# Nanobody variants against a bacterial ABM domain-containing protein

Target, an ABM domain-containing protein: MECFIFARFHARRGNESAVARALLEVVAPSREEPGCLSIHAFRSTRDPQLFYIHSRWKDEAAFENHAGLPHTVRFVGRVETLIDHPLEVTRAERIG

Starting nanobody, numbered sequentially along the chain: QVQLAETGGGLVQPGGARTLSCAASESVTSFSRIGWYRQAPGKPRELVAEIFSDGRIKYGDSLKGRFTISRDNAANTVNLQMNNLAPEDTALYYCNARRFSGDRYYNYWGQGTQVTVSS

In silico complex, binder last:
């Protein structure tokens, strides 16, 4: 019943460093949540505007709780001013 | 497209009460969670109260005992009863709804309704 989340962020040109910083700021407190099994931020090696977060949660309820916490709400508000495409958040199941 | 419409804001005296209502364009039971956030000038947006699809309720830490959230499935609304209001409750109150549709996660916000507590 683990919940795997892929989030995709496309930084507006010139905002790449600000997006990277925002990602690092949300990842640290998220890792301390009881329901967080892992969380990491990534930048594309070929497209400096493209970033990701991959996270694992105890269950879907843990992810829902995370989505409402102060650090997450602040992060979403901040990053939405920095990206040029809507934030994409997708649940997946592990197949390998 | 989900639409959330807040009503019930306005001016209220300290110690007063007010009920906010959020009307959703889809069934309120279709969301994994629906509820209220608020944002005072110069402060981050914070959770006030929310209801999960299974009926569980969560309140913000600073709001213990003064606010009550309820869901009216027939009217398709989520209501926030606020009692014993104080100046620190002055804020723009937002309706927020969240769910997965398929594998994609969606987060919807209303435009907000202002509550102002002043003597």
């Amino acid at each position: 019943m683990e919940c795997f989340i892929f989030a995709r962020f496309h930084a507006r040109r010139g905002n790449e460093s600000a997006v990277a910083r925002a990602l690092l700021e949300v990842v640290a407190p998220s890792r301390e949540e009881p329901g967080c099994l892992s969380i990491h931020a990534f930048r594309s090696t070929r497209d400096p505007q493209l970033f990701y977060i991959h996270s694992r949660w105890k269950d879907e309820a843990a992810f829902e709780n995370h989505a409402g916490l102060p650090h997450t709400v602040r992060f979403v508000g901040r990053v939405e001013t920095l990206i040029d495409h809507p934030l994409e958040v997708t649940r997946a199941e592990r197949i390998g | 497209q989900v639409q959330l419409a807040e009503t019930g804001g306005g001016l209220v005296q300290p110690g007063g009460a007010r009920t906010l209502s959020c009307a959703a364009s889809e069934s309120v039971t279709s969301f994994s969670r629906i509820g209220w956030y608020r944002q005072a000038p110069g402060k981050p947006r914070e959770l006030v109260a929310e209801i999960f699809s299974d009926g569980r309720i969560k309140y913000g830490d600073s709001l213990k005992g003064r606010f009550t959230i309820s869901r009216d499935n027939a009217a398709n609304t989520v209501n926030l009863q606020m009692n014993n209001l104080a100046p620190e409750d002055t804020a723009l109150y937002y309706c927020n709804a969240r769910r997965f549709s398929g594998d994609r996660y969606y987060n919807y916000w209303g435009q907000g309704t202002q509550v102002t507590v002043s003597s």

All structures and binding outcomes here are computer predictions, not measurements.

## CDR3 and CDR1 near target Phe63 and Glu64

The first variant carries Phe100Leu in the nanobody's CDR3, where the phenyl ring lies against target Ile5, Glu60, Phe63 and Arg91. It is a far poorer predicted binder than the starting design, which remains the current lead. The model finds no reliable placement for it. Leucine is hydrophobic but smaller and branched, and probably cannot fill this site between helix and strands.

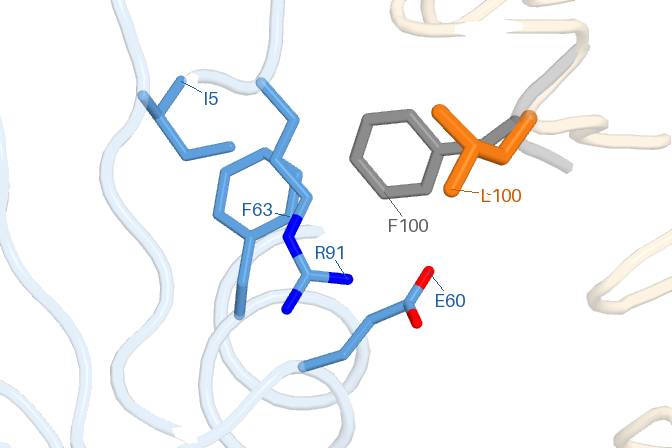
Phe100Leu beside target Ile5, Glu60, Phe63 and Arg91, with the old side chain gray, the new one orange and target residues blue. Here and below, any dashes link polar atoms that lie close in one sampled model; the text counts only contacts that most of the models share.

The next variant combines Arg98Glu, Gly102Met and Tyr105Trp in CDR3. Arg98 rests on target Ala67, and the Gly102 backbone hydrogen-bonds to target Arg91. Tyr105 touches target Phe63, Glu64, Ala67 and Val89, hydrogen-bonds to Glu64 and pairs backbones with Val89. By the model, this variant is much less likely to bind, and its position is uncertain. Negative charge near target Glu64 or crowding by the larger side chains could be responsible, but this variant cannot separate the causes.

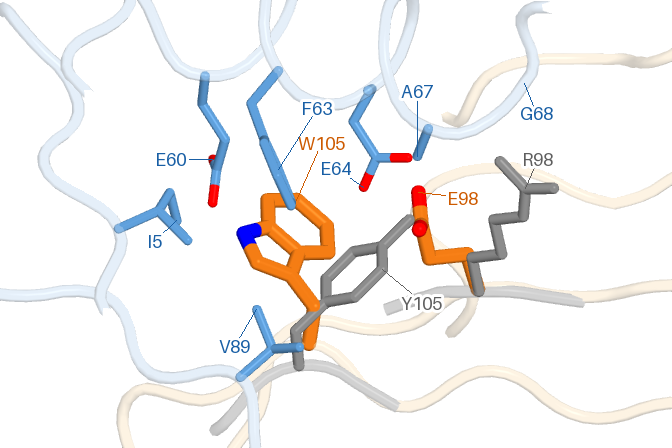
Tyr105Trp and Arg98Glu laid onto the earlier pose, near target Phe63, Glu64, Ala67 and Val89.

Phe100Gln puts an amide in place of the ring that meets target Ile5, Glu60, Phe63 and Arg91. The result is a much poorer predicted binder with no dependable bound structure. As with leucine, the loss of a broad, flat surface is the likely cause.

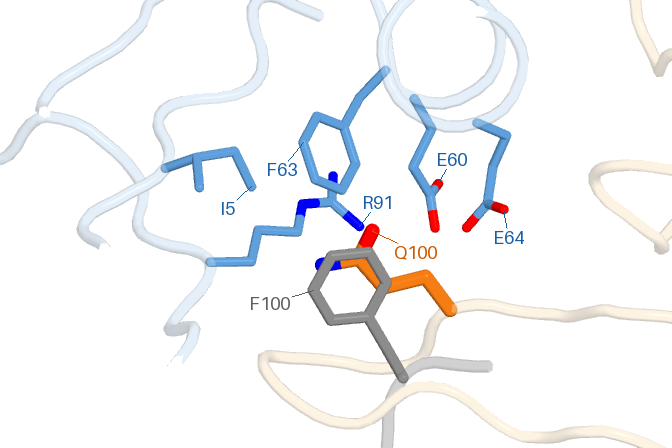
Phe100Gln with target Ile5, Glu60, Phe63, Glu64 and Arg91.

Tyr105Ser keeps a hydroxyl but removes the ring spanning target Phe63, Glu64, Ala67 and Val89. Binding becomes far less likely by the model, which cannot settle on a complex. Serine is presumably too short to cover the nonpolar patch or carry its hydroxyl to Glu64.

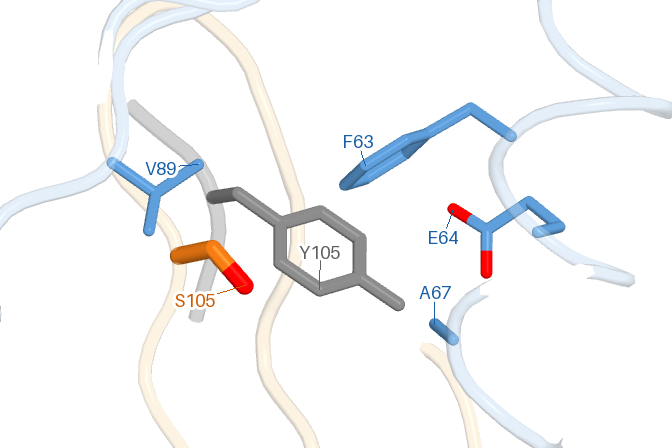
Tyr105Ser with target Phe63, Glu64, Ala67 and Val89.

In CDR1, Arg33Tyr replaces an arginine that lies along target Glu64, forming a salt bridge with it and a hydrogen bond to its backbone. This variant is also a far poorer predicted binder, without a trustworthy pose. Tyrosine lacks the positive charge, and its rigid ring may fit badly against the helix. The starting design is still the current lead.

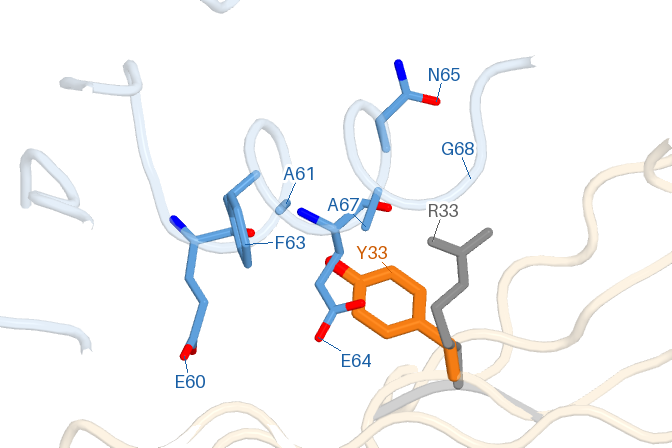
Arg33Tyr laid onto the earlier pose, beside target Glu64, Asn65 and their neighbors.

Phe100Trp enlarges the ring in contact with target Ile5, Glu60, Phe63 and Arg91. The variant is more likely to bind, by the model, and becomes the current lead. Trp100 keeps all four contacts and adds a hydrogen bond to target Glu64. The indole probably fills the site more completely while offering an NH donor that phenylalanine lacks.

The surrounding interface shifts too. Binder Arg98 gains a hydrogen bond to the Glu64 backbone, while Tyr105 loses its own to Glu64. In the framework, Trp109 takes over from Tyr37 against target Val73, and Pro44 leaves target Arg74.

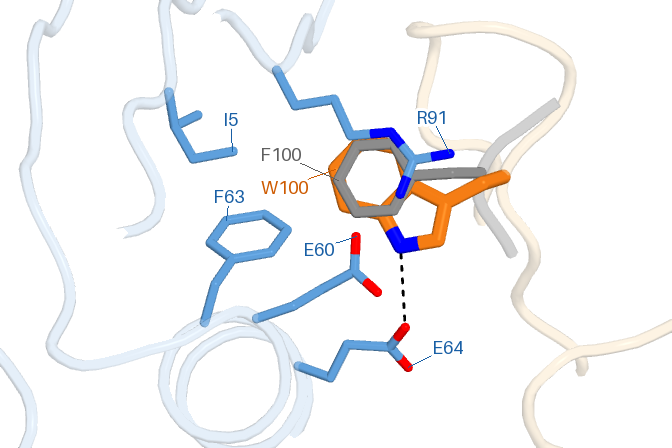
Phe100Trp with target Ile5, Glu60, Phe63, Glu64 and Arg91.

## CDR2 and the target's strand

Phe52Ala trims a CDR2 residue that has no persistent contact with the target. This gives a better predicted binder, and the replacement joins Trp100 in the current lead. Ala52 makes no lasting contact either, so the contacts do not explain the gain. An indirect effect on the neighboring loops is possible.

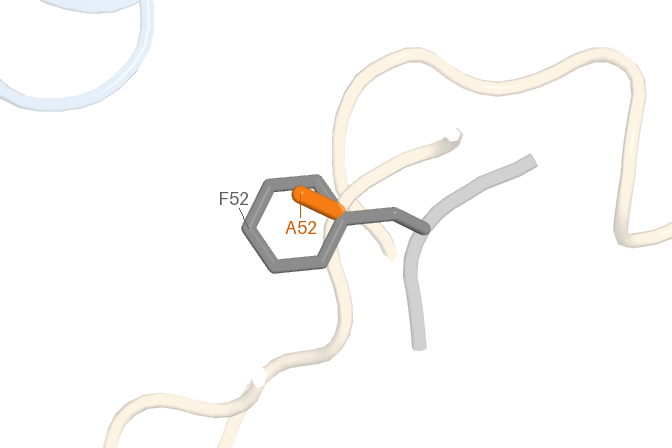
Phe52Ala, with no target residue close enough to be drawn.

Arg104Gln removes the charge from a CDR3 residue that leans on target Glu88 and hydrogen-bonds to the backbone of target Leu87. The variant is about as likely to bind as the current lead, by the model, and is not kept. Gln104 still touches Glu88 and bonds to the target's Val89 backbone instead. One polar contact apparently substitutes for another, with no need for a positive charge.

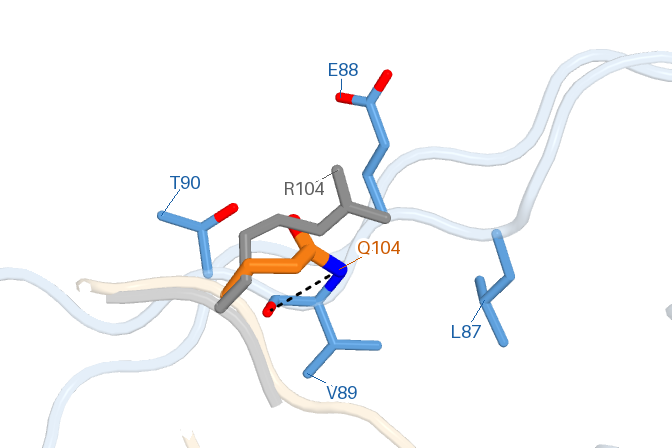
Arg104Gln with target Leu87, Glu88, Val89 and Thr90.

Asp103Asn neutralizes the adjacent binder residue, which touches target Arg91 and pairs with it backbone to backbone. The variant is a comparable predicted binder, so the current lead stands. Asn103 preserves both interactions, and both it and Arg104 now touch target Thr90. The main-chain bond, which either residue can make, seems to matter more than the charge.

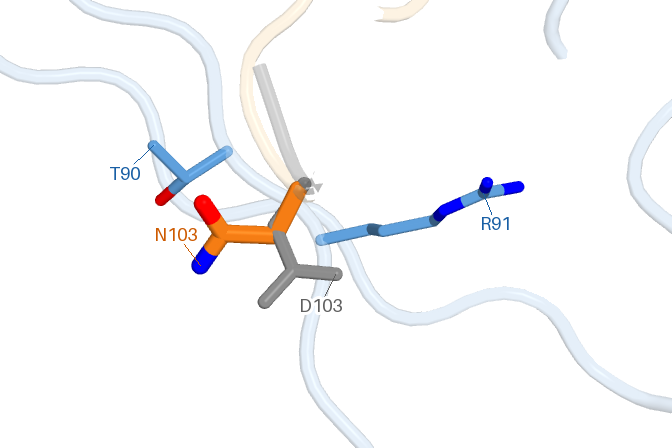
Asp103Asn with target Thr90 and Arg91.

## Along the target's helical face

Tyr105Phe removes the hydroxyl from the residue that covers target Phe63, Glu64, Ala67 and Val89 and pairs backbones with Val89. The variant is a poorer predicted binder and is set aside. Phe105 retains everything except the contact with Glu64. The hydroxyl therefore appears useful for reaching that glutamate, even though it makes no steady hydrogen bond there in the current lead.

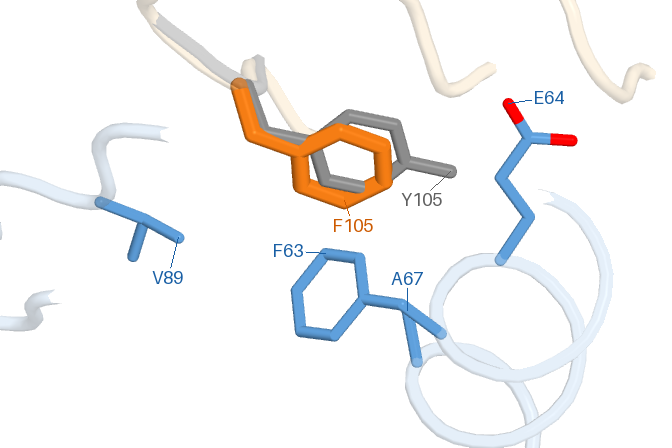
Tyr105Phe with target Phe63, Glu64, Ala67 and Val89.

Arg98Lys exchanges one positive side chain for another, where arginine hydrogen-bonds to the target's Glu64 backbone and rests against Ala67. By the model, the variant is far less likely to bind. Lys98 only grazes Ala67, and binder Tyr37 loses the contact and backbone hydrogen bond it has with target Gly68 in the current lead. A new salt bridge from binder Arg104 to target Glu88 does not compensate. Arginine's reach and flat, multi-donor guanidinium group probably supply what charge alone cannot.

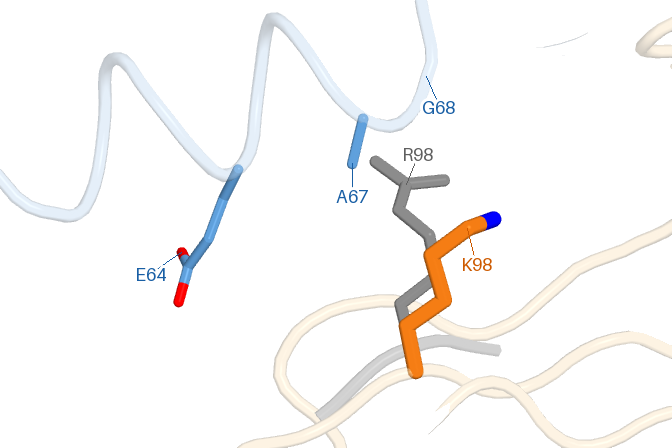
Arg98Lys with target Glu64, Ala67 and Gly68.

Arg56Phe places an aromatic ring at a CDR2 position with no regular target contact. A poorer predicted binder results, and the current lead is unchanged. Phe56 finds no lasting partner, and binder Tyr37 no longer lies against target Gly68. The contacts offer no direct explanation, although losing a positive charge near an acidic surface might contribute.

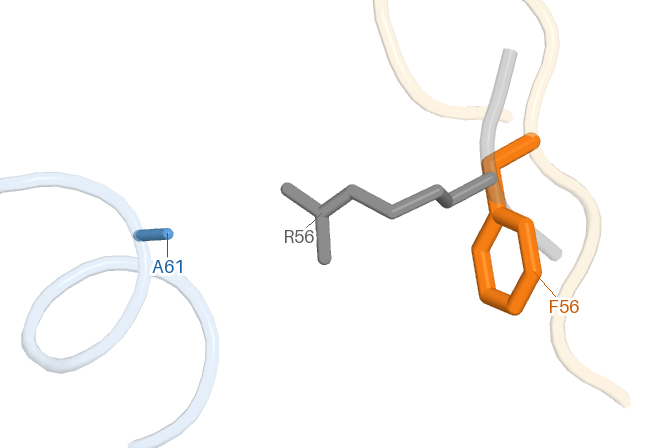
Arg56Phe with target Ala61.

Tyr105Trp, now on its own, enlarges the ring that meets target Phe63, Glu64, Ala67 and Val89. The variant is much less likely to bind, by the model, and cannot be placed with confidence. The indole may be too bulky to fit while the backbone pairs with Val89. This replacement could have sufficed to undermine the earlier triple variant, although that one was built on a different lead.

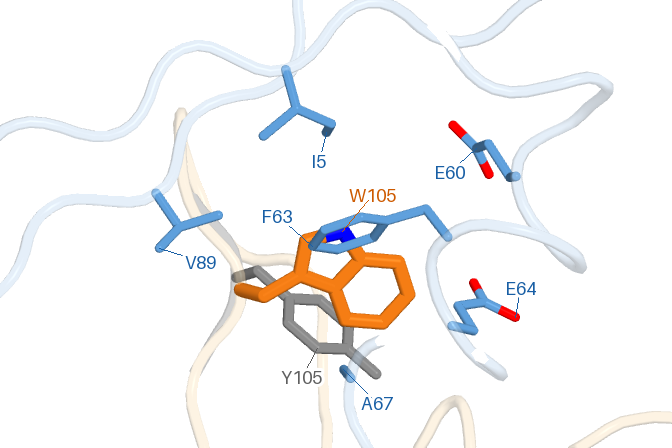
Tyr105Trp laid onto the earlier pose, near target Phe63, Glu64, Ala67 and Val89.

## Helix and strand contacts together

Arg33Lys, Arg98Ser and Arg104Lys replace three binder arginines. Arg33 touches target Glu64, Arg98 engages the Glu64 backbone and Ala67, and Arg104 meets target Glu88 and the Leu87 backbone. The combination is a far poorer predicted binder and is dropped.

Lys104 forms a salt bridge with Glu88, but Lys33 merely brushes Glu64 and Ser98 has no stable target contact. Binder Trp100 also loses target Ile5, Tyr105 loses Glu64, and Tyr37 loses its hydrogen bond to target Gly68. A looser hold on the helix is a plausible cause, though no single replacement can be blamed.

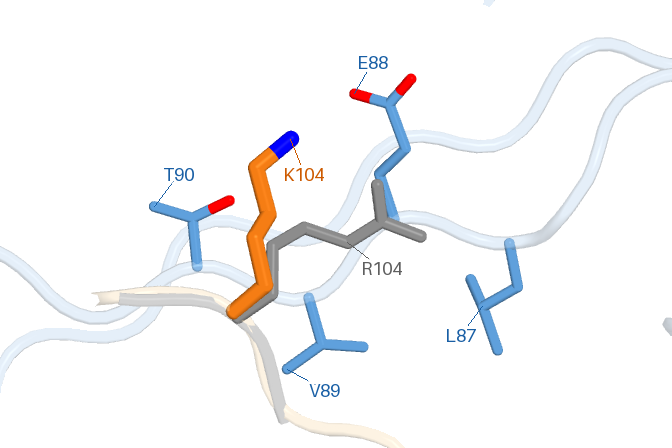
Arg104Lys with target Leu87, Glu88, Val89 and Thr90.

Another variant combines Ser53Asp in CDR2 with Arg104Gln and Asn107Met in CDR3. Ser53 and Asn107 have no consistent target partners, while Arg104 touches target Glu88 and bonds to the Leu87 backbone. The model finds this variant more likely to bind, and all three replacements enter the current lead.

Gln104 hydrogen-bonds to target Thr90, Met107 settles against target Ala67 as binder Arg98 leaves it, and Asp53 makes no steady contact. Methionine's flexible, nonpolar chain plausibly suits the alanine. Arg104Gln alone made little difference, so the gain probably involves one or both of the other replacements, whose effects are not separated.

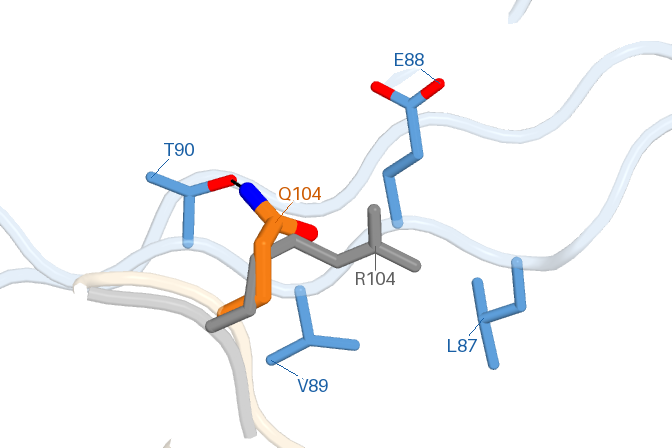
Arg104Gln with target Leu87, Glu88, Val89 and Thr90.

Ser32Phe in CDR1 is combined with Gln104Arg and Tyr105Glu. Ser32 hydrogen-bonds to target Glu64, and Gln104 to target Thr90. Tyr105, again hydrogen-bonded to Glu64, keeps its ring contacts and its backbone pairing with target Val89. This variant is a much poorer predicted binder, with no reliable complex, and is not adopted. It removes two hydrogen-bond donors to Glu64 and puts a negative charge beside it in place of a ring. Any of these could matter, whereas arginine at 104 was tolerated in earlier leads.

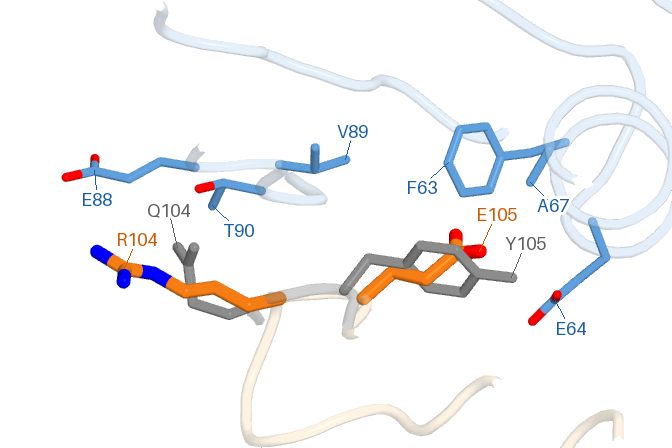
Tyr105Glu and Gln104Arg laid onto the earlier pose, near target Phe63, Glu64, Ala67, Glu88, Val89 and Thr90.

## The interface as a whole

The best design carries Phe52Ala, Ser53Asp, Phe100Trp, Arg104Gln and Asn107Met. It is a far better predicted binder than the starting nanobody, and its interface is modelled with confidence.

Final sequence: QVQLAETGGGLVQPGGARTLSCAASESVTSFSRIGWYRQAPGKPRELVAEIADDGRIKYGDSLKGRFTISRDNAANTVNLQMNNLAPEDTALYYCNARRWSGDQYYMYWGQGTQVTVSS

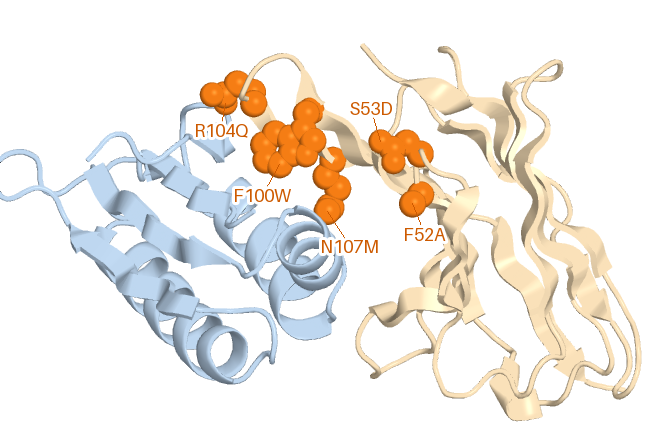
The final complex, with the target pale blue, the binder pale orange and side chains that differ from the start as orange spheres.

The predictions favor two aromatic anchors in CDR3. Binder position 100 needs a large ring against target Ile5, Glu60, Phe63 and Arg91, with tryptophan preferred to phenylalanine. Position 105 favors tyrosine over target Phe63, Ala67 and Val89, with its hydroxyl toward Glu64.

Target Glu64 is the polar center, met by binder Ser32, Arg33, Arg98, Trp100 and Tyr105. The model favors hydrogen-bond donors around it, including arginine at 98, which forms a salt bridge with it in the final design. Along the target's strand, backbone bonds from binder residues 102, 103 and 105 to Arg91 and Val89 appear more important than side-chain charge, and neutral amides are accepted at 103 and 104. At the margins, binder Met107 covers target Ala67, Tyr37 meets Gly68, and Arg45 and Trp109 meet Val73. Away from direct contact, alanine is preferred to phenylalanine at 52.

The predictions argue against leucine or glutamine at 100, serine, tryptophan or phenylalanine at 105, lysine at 98, tyrosine at 33 and phenylalanine at 56. They also give no support to trading contacts on the helix for a salt bridge to target Glu88.